A nanobody against the antitoxin HicB

Target, HicB from Sutterellaceae: MFYGLKTEVVDGKVMCTCRDIPECVYDAPTVEEGEKFAAQAFPAALELFYRRKRAIIPLPSPLQEGEIPIRVPTRVQGKILLWNYMIENRYRLSDLSRLLNISATQVQRFVDLSKDGASMEAIDDALDVLGAHFTLTLQKR

Starting nanobody: QVQLVETGGGLVQPGGSLRLSCTASGFIYSFNFMTWYRQAPGKQRELVAVIASRSGATNYTDSVRGRFTISRDNTKNMVYLQMNSLKPEDTAVYYCNVSFSSSWGQGTQVTVSS

This is the structural model for those sequences.
């Protein structure tokens, strides 16, 4: 899962934007620093302005020419998909806590994009009790 | 180097209001979020509110939603937290921050005494 970083030089600074995450707009001194910051800024914006608002997390659109691909770690991808599935099907975190017999603090780690914790297997097990599963595809490039 | 100064704290009765201010100075080329945190005695520092500096988008932790309002003044490099309907559980030291900064100000004490 890759979000597209768009860069534009404005007044000697690099303006950084993401089409799929309109809340994430910032300046950087160079393209390289803008790209480095995007790796933490994009998951943070998704957590702060979508997941915590209990909204669907926007998935990346196909990359356009000139966009820099920003990789989302596989575990973060799994949390995004779990969260969107729960929202679409009107599941609450308390439902997941009950079905998995784990604390509210533990279930929060399954969906909070800023927290470490919850293995890919644990996230897939959470989907299983909600009637879904991951399938994995390897892409060579 | 980013410097952060929080002001506007004080002692207030339950149901009262306070407005906190944060001035950020130094070079802040890469920040995209301005945030308020708070830390009560014996507790971890927690997020209170965030504003995206360019888009103006906001969010709040559930316990303050509808009572607190974050805003910014880009012309003065300032961010504000308007706190209404204050409760004793809002008692804490309040800190502002910017997304790239590992620096913290001294904070401003808010005390809501019943």
């Amino acid at each position: 899962m890759f979000y597209g970083l768009k860069t534009e030089v404005v007044d000697g600074k690099v303006m950084c934007t993401c089409r799929d995450i309109p809340e994430c707009v910032y300046d950087a001194p160079t393209v390289e620093e803008g790209e480095k910051f995007a790796a933490q800024a994009f998951p943070a914006a998704l957590e702060l302005f979508y997941r915590r608002k209990r909204a669907i997390i926007p998935l990346p659109s196909p990359l356009q020419e000139g966009e820099i691909p920003i990789r989302v770690p596989t575990r973060v991808q799994g949390k995004i998909l779990l969260w969107n599935y729960m929202i679409e099907n009107r599941y609450r975190l308390s439902d997941l806590s009950r079905l998995l017999n784990i604390s509210a603090t533990q279930v929060q780690r399954f969906v909070d994009l800023s927290k470490d914790g919850a293995s890919m297997e644990a996230i897939d097990d959470a989907l299983d009790v909600l009637g879904a599963h991951f399938t994995l595809t390897l892409q060579k490039r | 180097q980013v410097q952060l100064v929080e002001t506007g704290g004080g002692l207030v009765q339950p149901g009262g209001s306070l407005r906190l201010s944060c001035t950020a100075s130094g070079f802040i080329y890469s920040f995209n979020f301005m945030t308020w945190y708070r830390q009560a005695p014996g507790k971890q520092r927690e997020l209170v509110a965030v504003i995206a500096s360019r888009s103006g988008a906001t969010n709040y932790t559930d316990s303050v939603r509808g009572r607190f309002t974050i805003s910014r003044d880009n012309t003065k490099n300032m961010v504000y937290l308007q706190m209404n309907s204050l409760k004793p559980e809002d008692t804490a030291v309040y800190y502002c921050n910017v997304s790239f900064s590992s620096s913290w100000g001294q904070g401003t004490q808010v005390t809501v005494s019943s």

The site combined a largely nonpolar helical surface on the target, including Phe37, Ala45, Leu48 and Phe49, with a loop and strand running from Pro22 to Pro29. The nanobody approached mainly through its first two binding loops, CDR1 and CDR2. Numbering is sequential along each chain, rather than by an antibody scheme, and all mutations were in the binder. Every structure and binding outcome here was computed, not measured.

Variant 1. Asparagine in place of Ala52 was combined with tyrosine in place of Ala57. Both CDR2 alanines had rested on the target's Phe49, and Ala57 also on Glu23. Put simply, the pair was predicted to make the binder hold far less tightly than the incumbent, the best design so far, which was still the starting sequence. No reliable bound arrangement emerged, and neither mutation could be singled out.

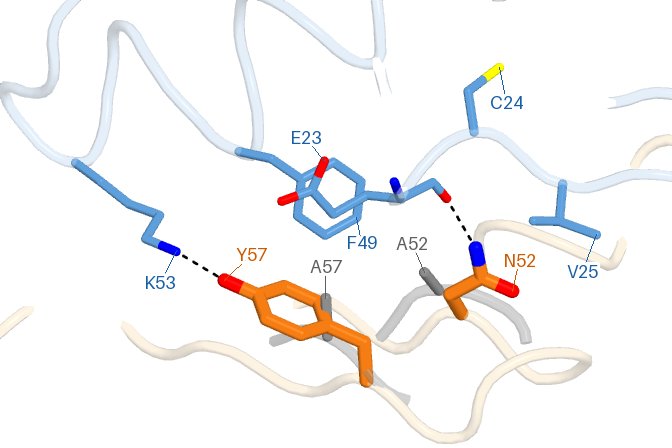
Asn52 and Tyr57 near target Glu23, Val25 and Phe49, with old side chains gray, new ones orange and target residues blue. The close-ups each come from a single predicted structure, whose polar contacts are dashed; a bond that most other predictions lack is treated as absent in the text.

Variant 2. Phenylalanine in place of Ala57 came alone, again enlarging the side chain that met the target's Glu23 and Phe49. The resulting design was modelled as a much looser binder than the incumbent. Its placement on the target was uncertain, leaving no contacts to explain why the ring fared poorly in this sequence.

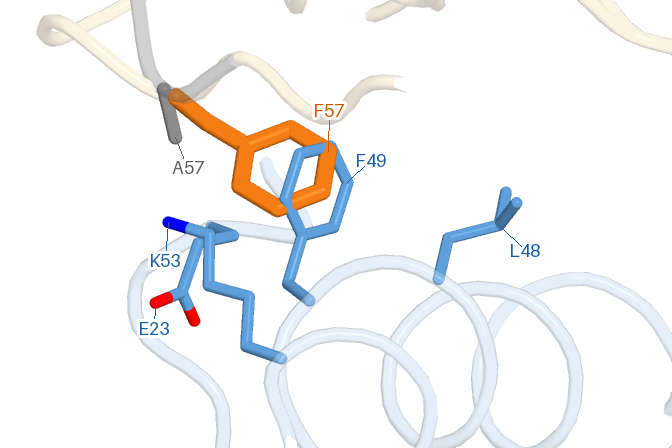
Phenylalanine in place of Ala57, laid onto the earlier pose near target Glu23 and Phe49.

Variant 3. Val50, at the start of CDR2, had packed against the target's Leu48 and Phe49. The binder bearing tryptophan in place of Val50 was predicted to underperform the incumbent by a wide margin. No dependable complex was obtained. Both side chains suit nonpolar partners, so the large indole may simply have lacked room.

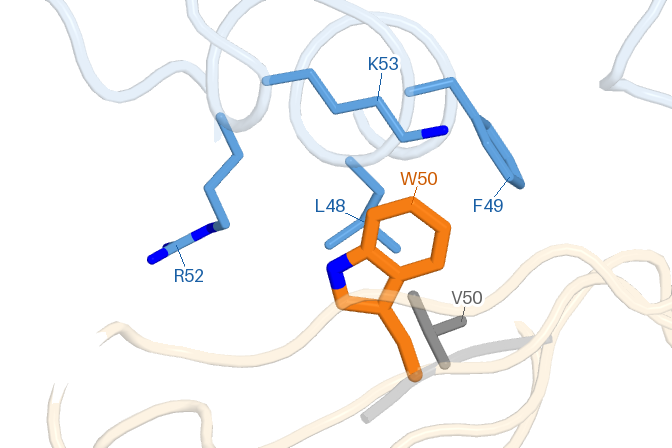
Tryptophan in place of Val50, near target Leu48, Phe49 and Arg52.

Variant 4. Alanine in place of Ser55 removed a hydroxyl from a CDR2 residue that had only grazed the target's Pro22 and Glu23. If tested, this variant would be expected to come out far ahead, and it became the incumbent. Ala55 packed against Glu23. The binder's Phe33 also reached Glu23 but left Leu48, while its Asn32 lost Phe37 and its Ala57 lost Glu23. A methyl group, which sheds water more easily than a hydroxyl, may have let the loop settle closer, although so modest a reshuffling hardly explained the size of the gain.

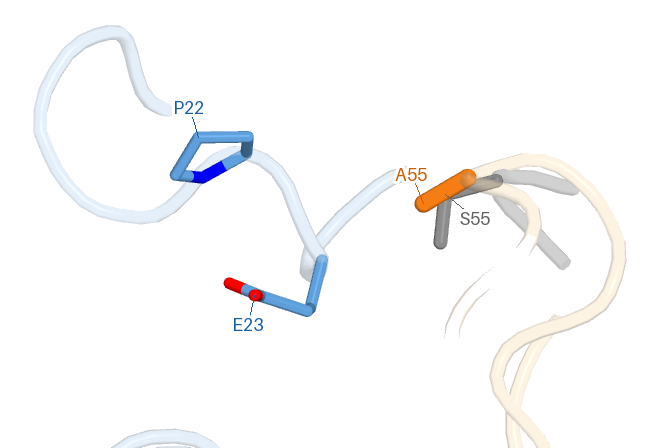
Alanine in place of Ser55, beside target Pro22 and Glu23.

Variant 5. This variant had phenylalanine in place of Tyr29, methionine in place of Ala52 and aspartate in place of Asn59. Tyr29 had touched the target's Ala28, Pro29 and Phe37, and Ala52 its Phe49; Asn59 had hydrogen-bonded to the target's Leu48 backbone and leaned on Lys53. Together they were predicted to weaken binding greatly. The model found no convincing fit. Aspartate cannot donate a hydrogen bond as asparagine can, a possible cause that was not separable from the other mutations.

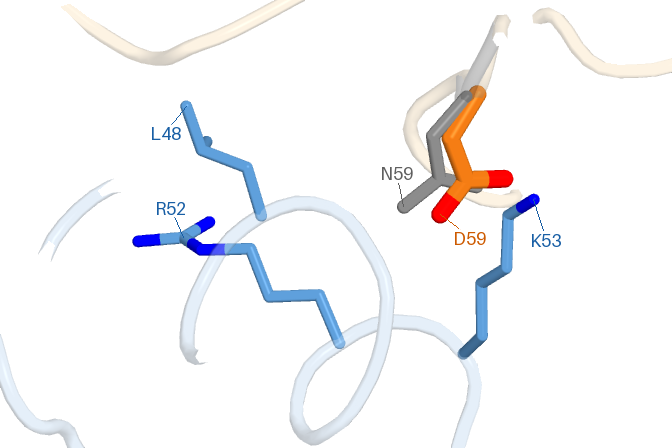
Aspartate in place of Asn59, laid onto the earlier pose near target Leu48, Arg52 and Lys53.

Variant 6. Aspartate in place of Phe33 accompanied methionine in place of Ile51. Phe33, in CDR1, had spanned the target's Glu23, Cys24, Ala45 and Phe49, whereas Ile51 only brushed Phe49. The result was computed to be a far looser binder than the incumbent. No trustworthy pose remained. Replacing a central ring with a negative charge, amid nonpolar groups and near a glutamate, was the likelier cause, though it was not tested alone.

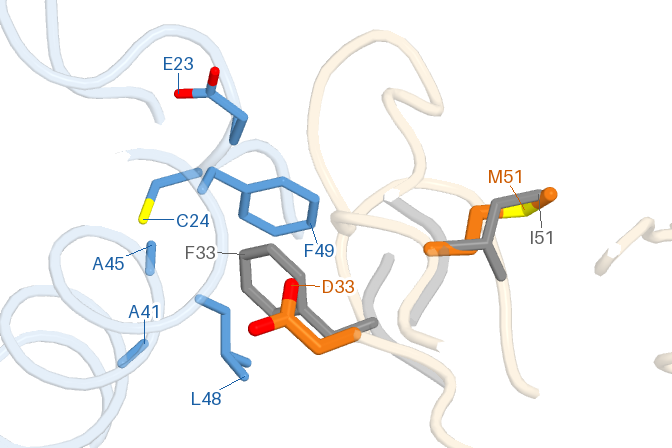
Asp33 and Met51, laid onto the earlier pose near target Glu23, Cys24, Ala45 and Phe49.

Variant 7. Phenylalanine in place of Ala57 was tried again, now with Ala55 present and with Ala57 touching only the target's Phe49. The binder bearing it fell far short of the incumbent in the prediction. Again no secure placement was found to show why; Ala55 was evidently not enough to accommodate the ring.

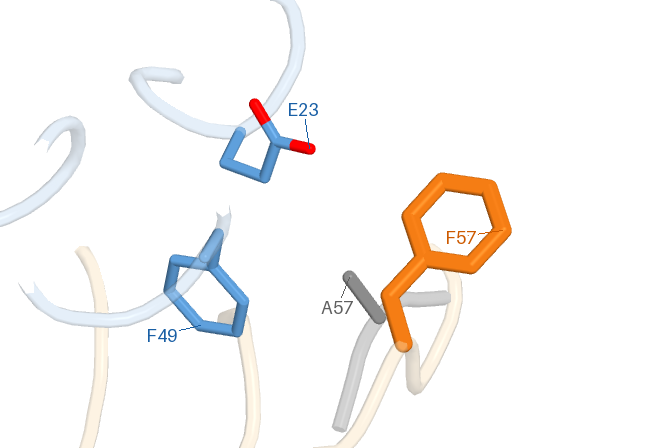
Phenylalanine in place of Ala57, laid onto the earlier pose beside target Glu23 and Phe49.

Variant 8. The mutations were valine in place of Ile28, isoleucine in place of Phe33 and leucine in place of Arg54. Ile28 had scarcely met the target's Pro29, Phe33 had lain against Glu23, Cys24, Ala45 and Phe49, and the binder's Arg54 had packed on Val25 and formed a salt bridge with Asp27. This combination would be expected to finish far behind the incumbent. Its bound geometry was unresolved. A branched isoleucine may not have covered the surface that the flat ring did, but the three effects could not be disentangled.

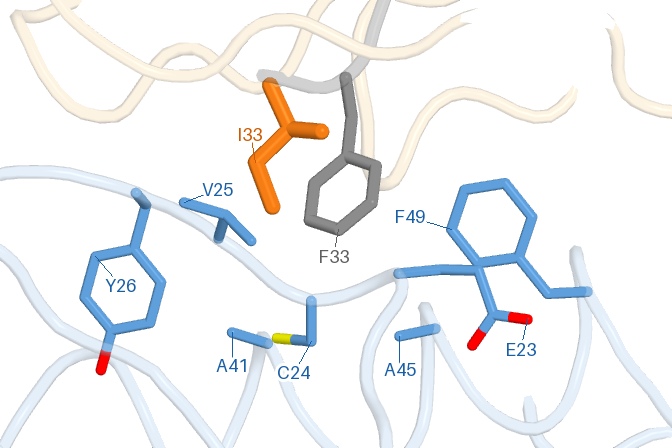
Isoleucine in place of Phe33, near target Glu23, Cys24, Ala45 and Phe49.

Variant 9. Aspartate in place of Val50 was paired with isoleucine in place of Thr58. Val50 had sat against the target's Leu48 and Phe49, and the backbone of Thr58 had hydrogen-bonded to Lys53. In short, the pair was predicted to loosen the binder's grip severely. No credible complex appeared. Burying a carboxylate against two hydrophobic side chains was probably costly, although Ile58 may have contributed.

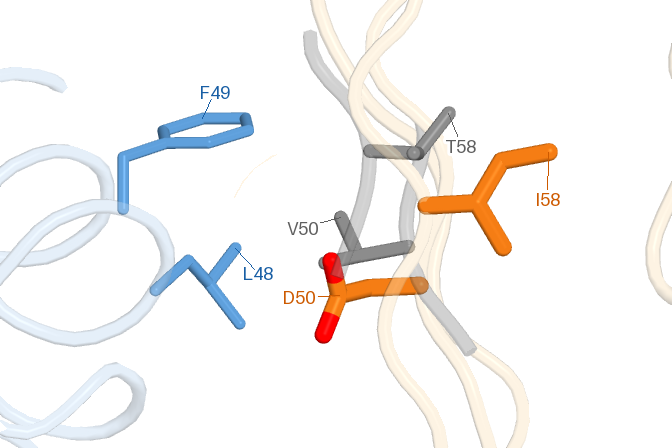
Asp50 and Ile58, near target Leu48 and Phe49.

Variant 10. Isoleucine in place of Arg54 came with methionine in place of Phe100. The arginine had engaged the target's Val25 and Asp27, while Phe100, in CDR3, had covered Ala41, Ala44 and Leu48. The resulting design was modelled as a looser binder than the incumbent. Ile54 kept Val25 but could form no salt bridge, and Met100 kept Ala44 and Leu48 while exchanging Ala41 for Ser114. The binder's Ser30 gained a backbone hydrogen bond to the target's Asp27. This variant alone could not show which mutation mattered.

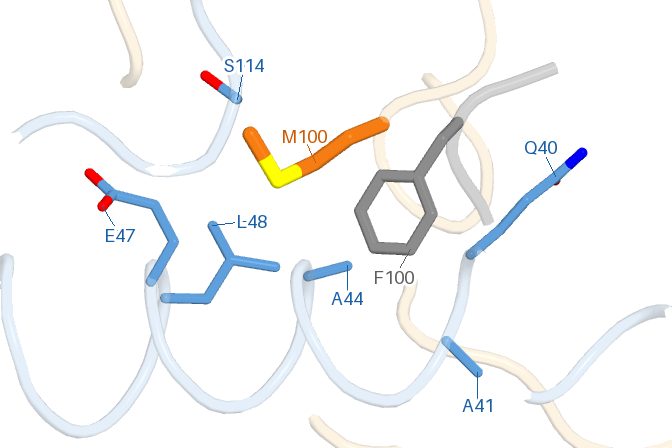
Methionine in place of Phe100, near target Ala41, Ala44, Leu48 and Ser114.

Variant 11. Two CDR3 neighbours changed, with tyrosine in place of Ser99 and glutamine in place of Phe100. Ser99 had touched the target's Phe37, and Phe100 its Ala41, Ala44 and Leu48. The binder bearing both was predicted to outperform the incumbent, and replaced it. Tyr99 took over Ala44 and Leu48, while Gln100 only skimmed Ala44 and Ser114. The binder's Phe33 traded Glu23 for Ala44 and Leu48, and its Ala52 reached Glu23. Moving the aromatic ring back one position may have improved packing on the helix, but the credit belonged to the pair.

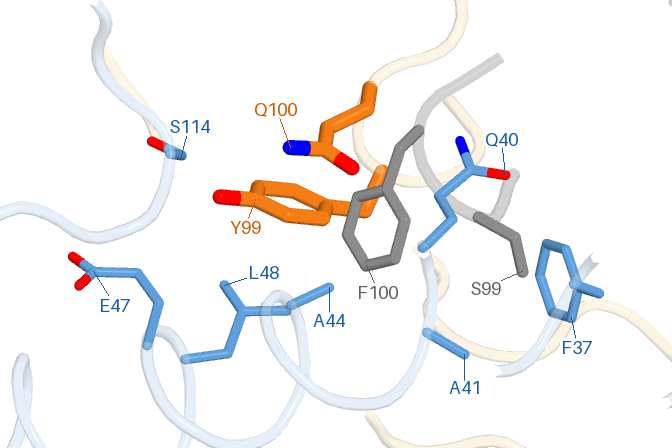
Tyr99 and Gln100, near target Phe37, Ala44, Leu48 and Ser114.

Variant 12. Tyrosine in place of Phe33 was combined with phenylalanine in place of Ala57. Phe33 had contacted the target's Cys24, Ala44, Ala45, Leu48 and Phe49, and Ala57 its Glu23 and Phe49. If tested, this pair would be expected to trail the incumbent. Tyr33 hydrogen-bonded to the target's Ala41 backbone but lost Cys24, and Phe57, now in a defined complex, added Pro22. The binder's Tyr29, Asn32 and Ala52 lost Ala28, Tyr26 and Glu23 respectively, suggesting a shift that outweighed the new contacts.

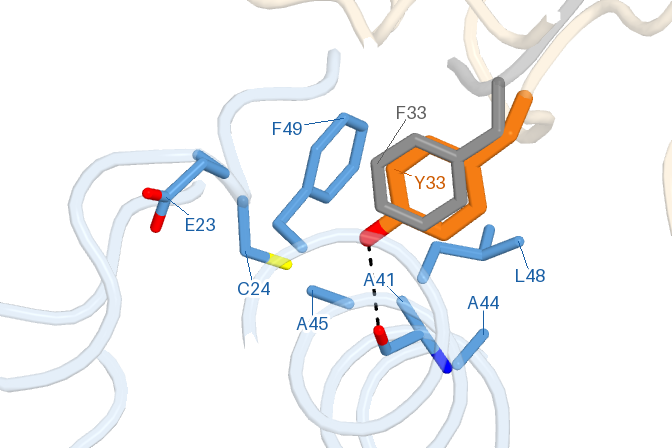
Tyrosine in place of Phe33, near target Cys24, Ala41, Ala45 and Phe49.

Variant 13. Isoleucine in place of Arg54 was examined alone, at the position that had packed on the target's Val25 and paired with Asp27. Put simply, binding was predicted to stay about the same, and the incumbent was retained. Ile54 touched Val25 and Tyr26, while the binder's Asn32 lost Tyr26 and its Ala52 lost Glu23. The salt bridge thus seemed dispensable here, perhaps offset by nonpolar packing. That cast suspicion on Met100 in variant 10, albeit in a different background.

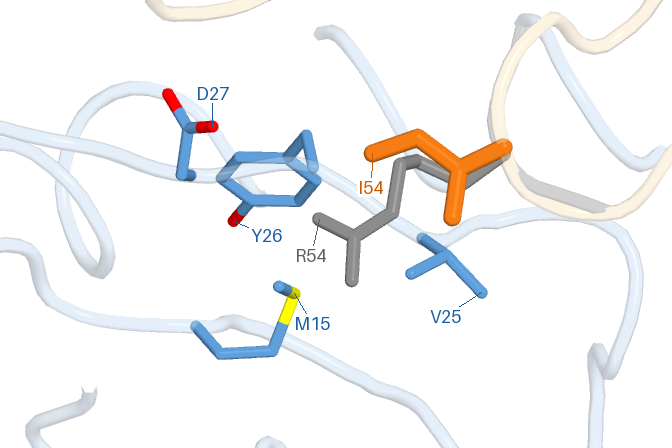
Isoleucine in place of Arg54, near target Val25, Tyr26 and Asp27.

Variant 14. This variant combined threonine in place of Ser30, asparagine in place of Ala52 and phenylalanine in place of Ala57. Ser30 had made only glancing contact with the target's Asp27, and both alanines had met Glu23 and Phe49. The result was computed to be a tighter binder, and became the incumbent. Thr30 packed on Phe37, Asn52 hydrogen-bonded to the Glu23 backbone while keeping Phe49, and Phe57 covered Pro22, Glu23 and Phe49. The binder's Ser53 gained a hydrogen bond to the Val25 backbone and its Tyr99 one to Ser114, although its Tyr29 left Ala28 and its Ala55 left Glu23. No mutation was isolated. Since Asn52 and Phe57 had each appeared in poorer variants, their value probably depended on the surrounding sequence.

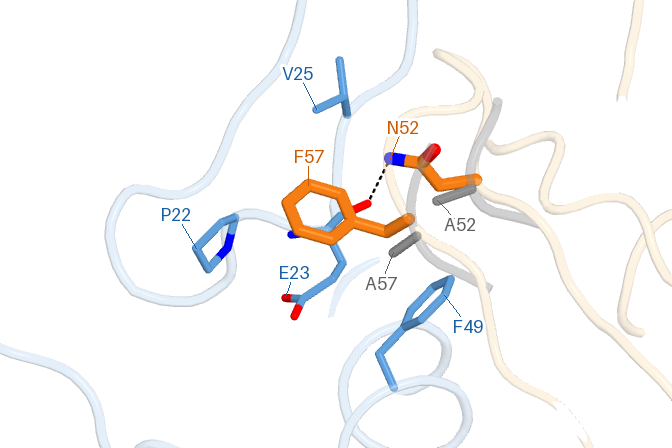
Asn52 and Phe57, near target Pro22, Glu23, Val25 and Phe49.

Variant 15. Tyrosine in place of Phe33 was tried alone, adding a hydroxyl to the ring that touched the target's Cys24, Ala44, Ala45, Leu48 and Phe49. The binder bearing it was predicted to underperform the incumbent. As in variant 12, Tyr33 bonded to the target's Ala41 backbone and lost Cys24; the binder's Tyr99 also lost its hydrogen bond to Ser114. The new bond apparently did not repay the cost of fitting a polar group into this nonpolar site.

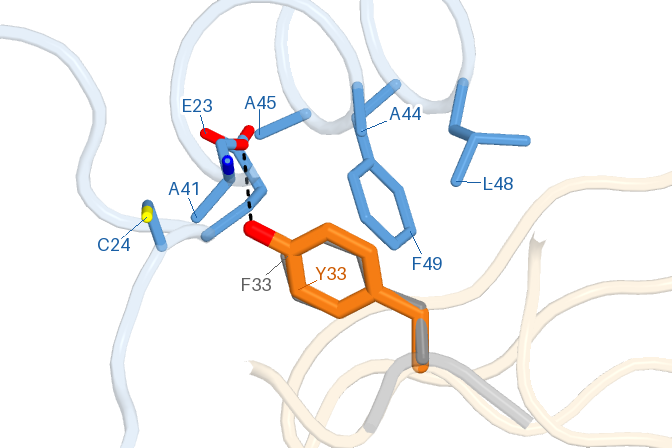
Tyrosine in place of Phe33, near target Cys24, Ala41, Ala44 and Leu48.

Variant 14 was the best design overall, carrying Thr30, Asn52, Ala55, Phe57, Tyr99 and Gln100. It was predicted to bind far better than the starting nanobody, with a confidently modelled interface.

Final nanobody: QVQLVETGGGLVQPGGSLRLSCTASGFIYTFNFMTWYRQAPGKQRELVAVINSRAGFTNYTDSVRGRFTISRDNTKNMVYLQMNSLKPEDTAVYYCNVYQSSSWGQGTQVTVSS

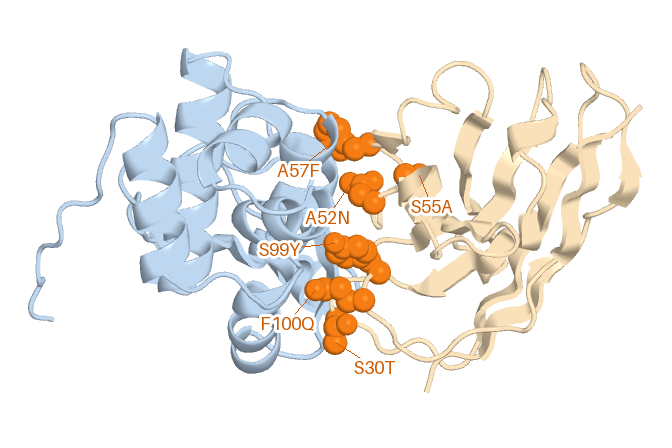
The final complex, with the target pale blue, the binder pale orange and the side chains that differ from the start as orange spheres.

For this target, the predictions favored nonpolar coverage of Ala44, Ala45, Leu48 and Phe49, supplied by phenylalanine at binder position 33, a compact valine at 50 and, alongside Gln100, tyrosine at 99. Around that core they favored small polar side chains at binder positions 52, 53 and 59, bonding to the target's backbone at Glu23, Val25 and Leu48. Alanine was preferred to serine at binder position 55, while 54 accepted arginine or isoleucine. Phenylalanine at 57 was favored only together with Thr30 and Asn52, after CDR3 had changed. The predictions argued against tryptophan at 50, tyrosine at 33 and, less directly, isoleucine at 33 or aspartate at 33, 50 or 59.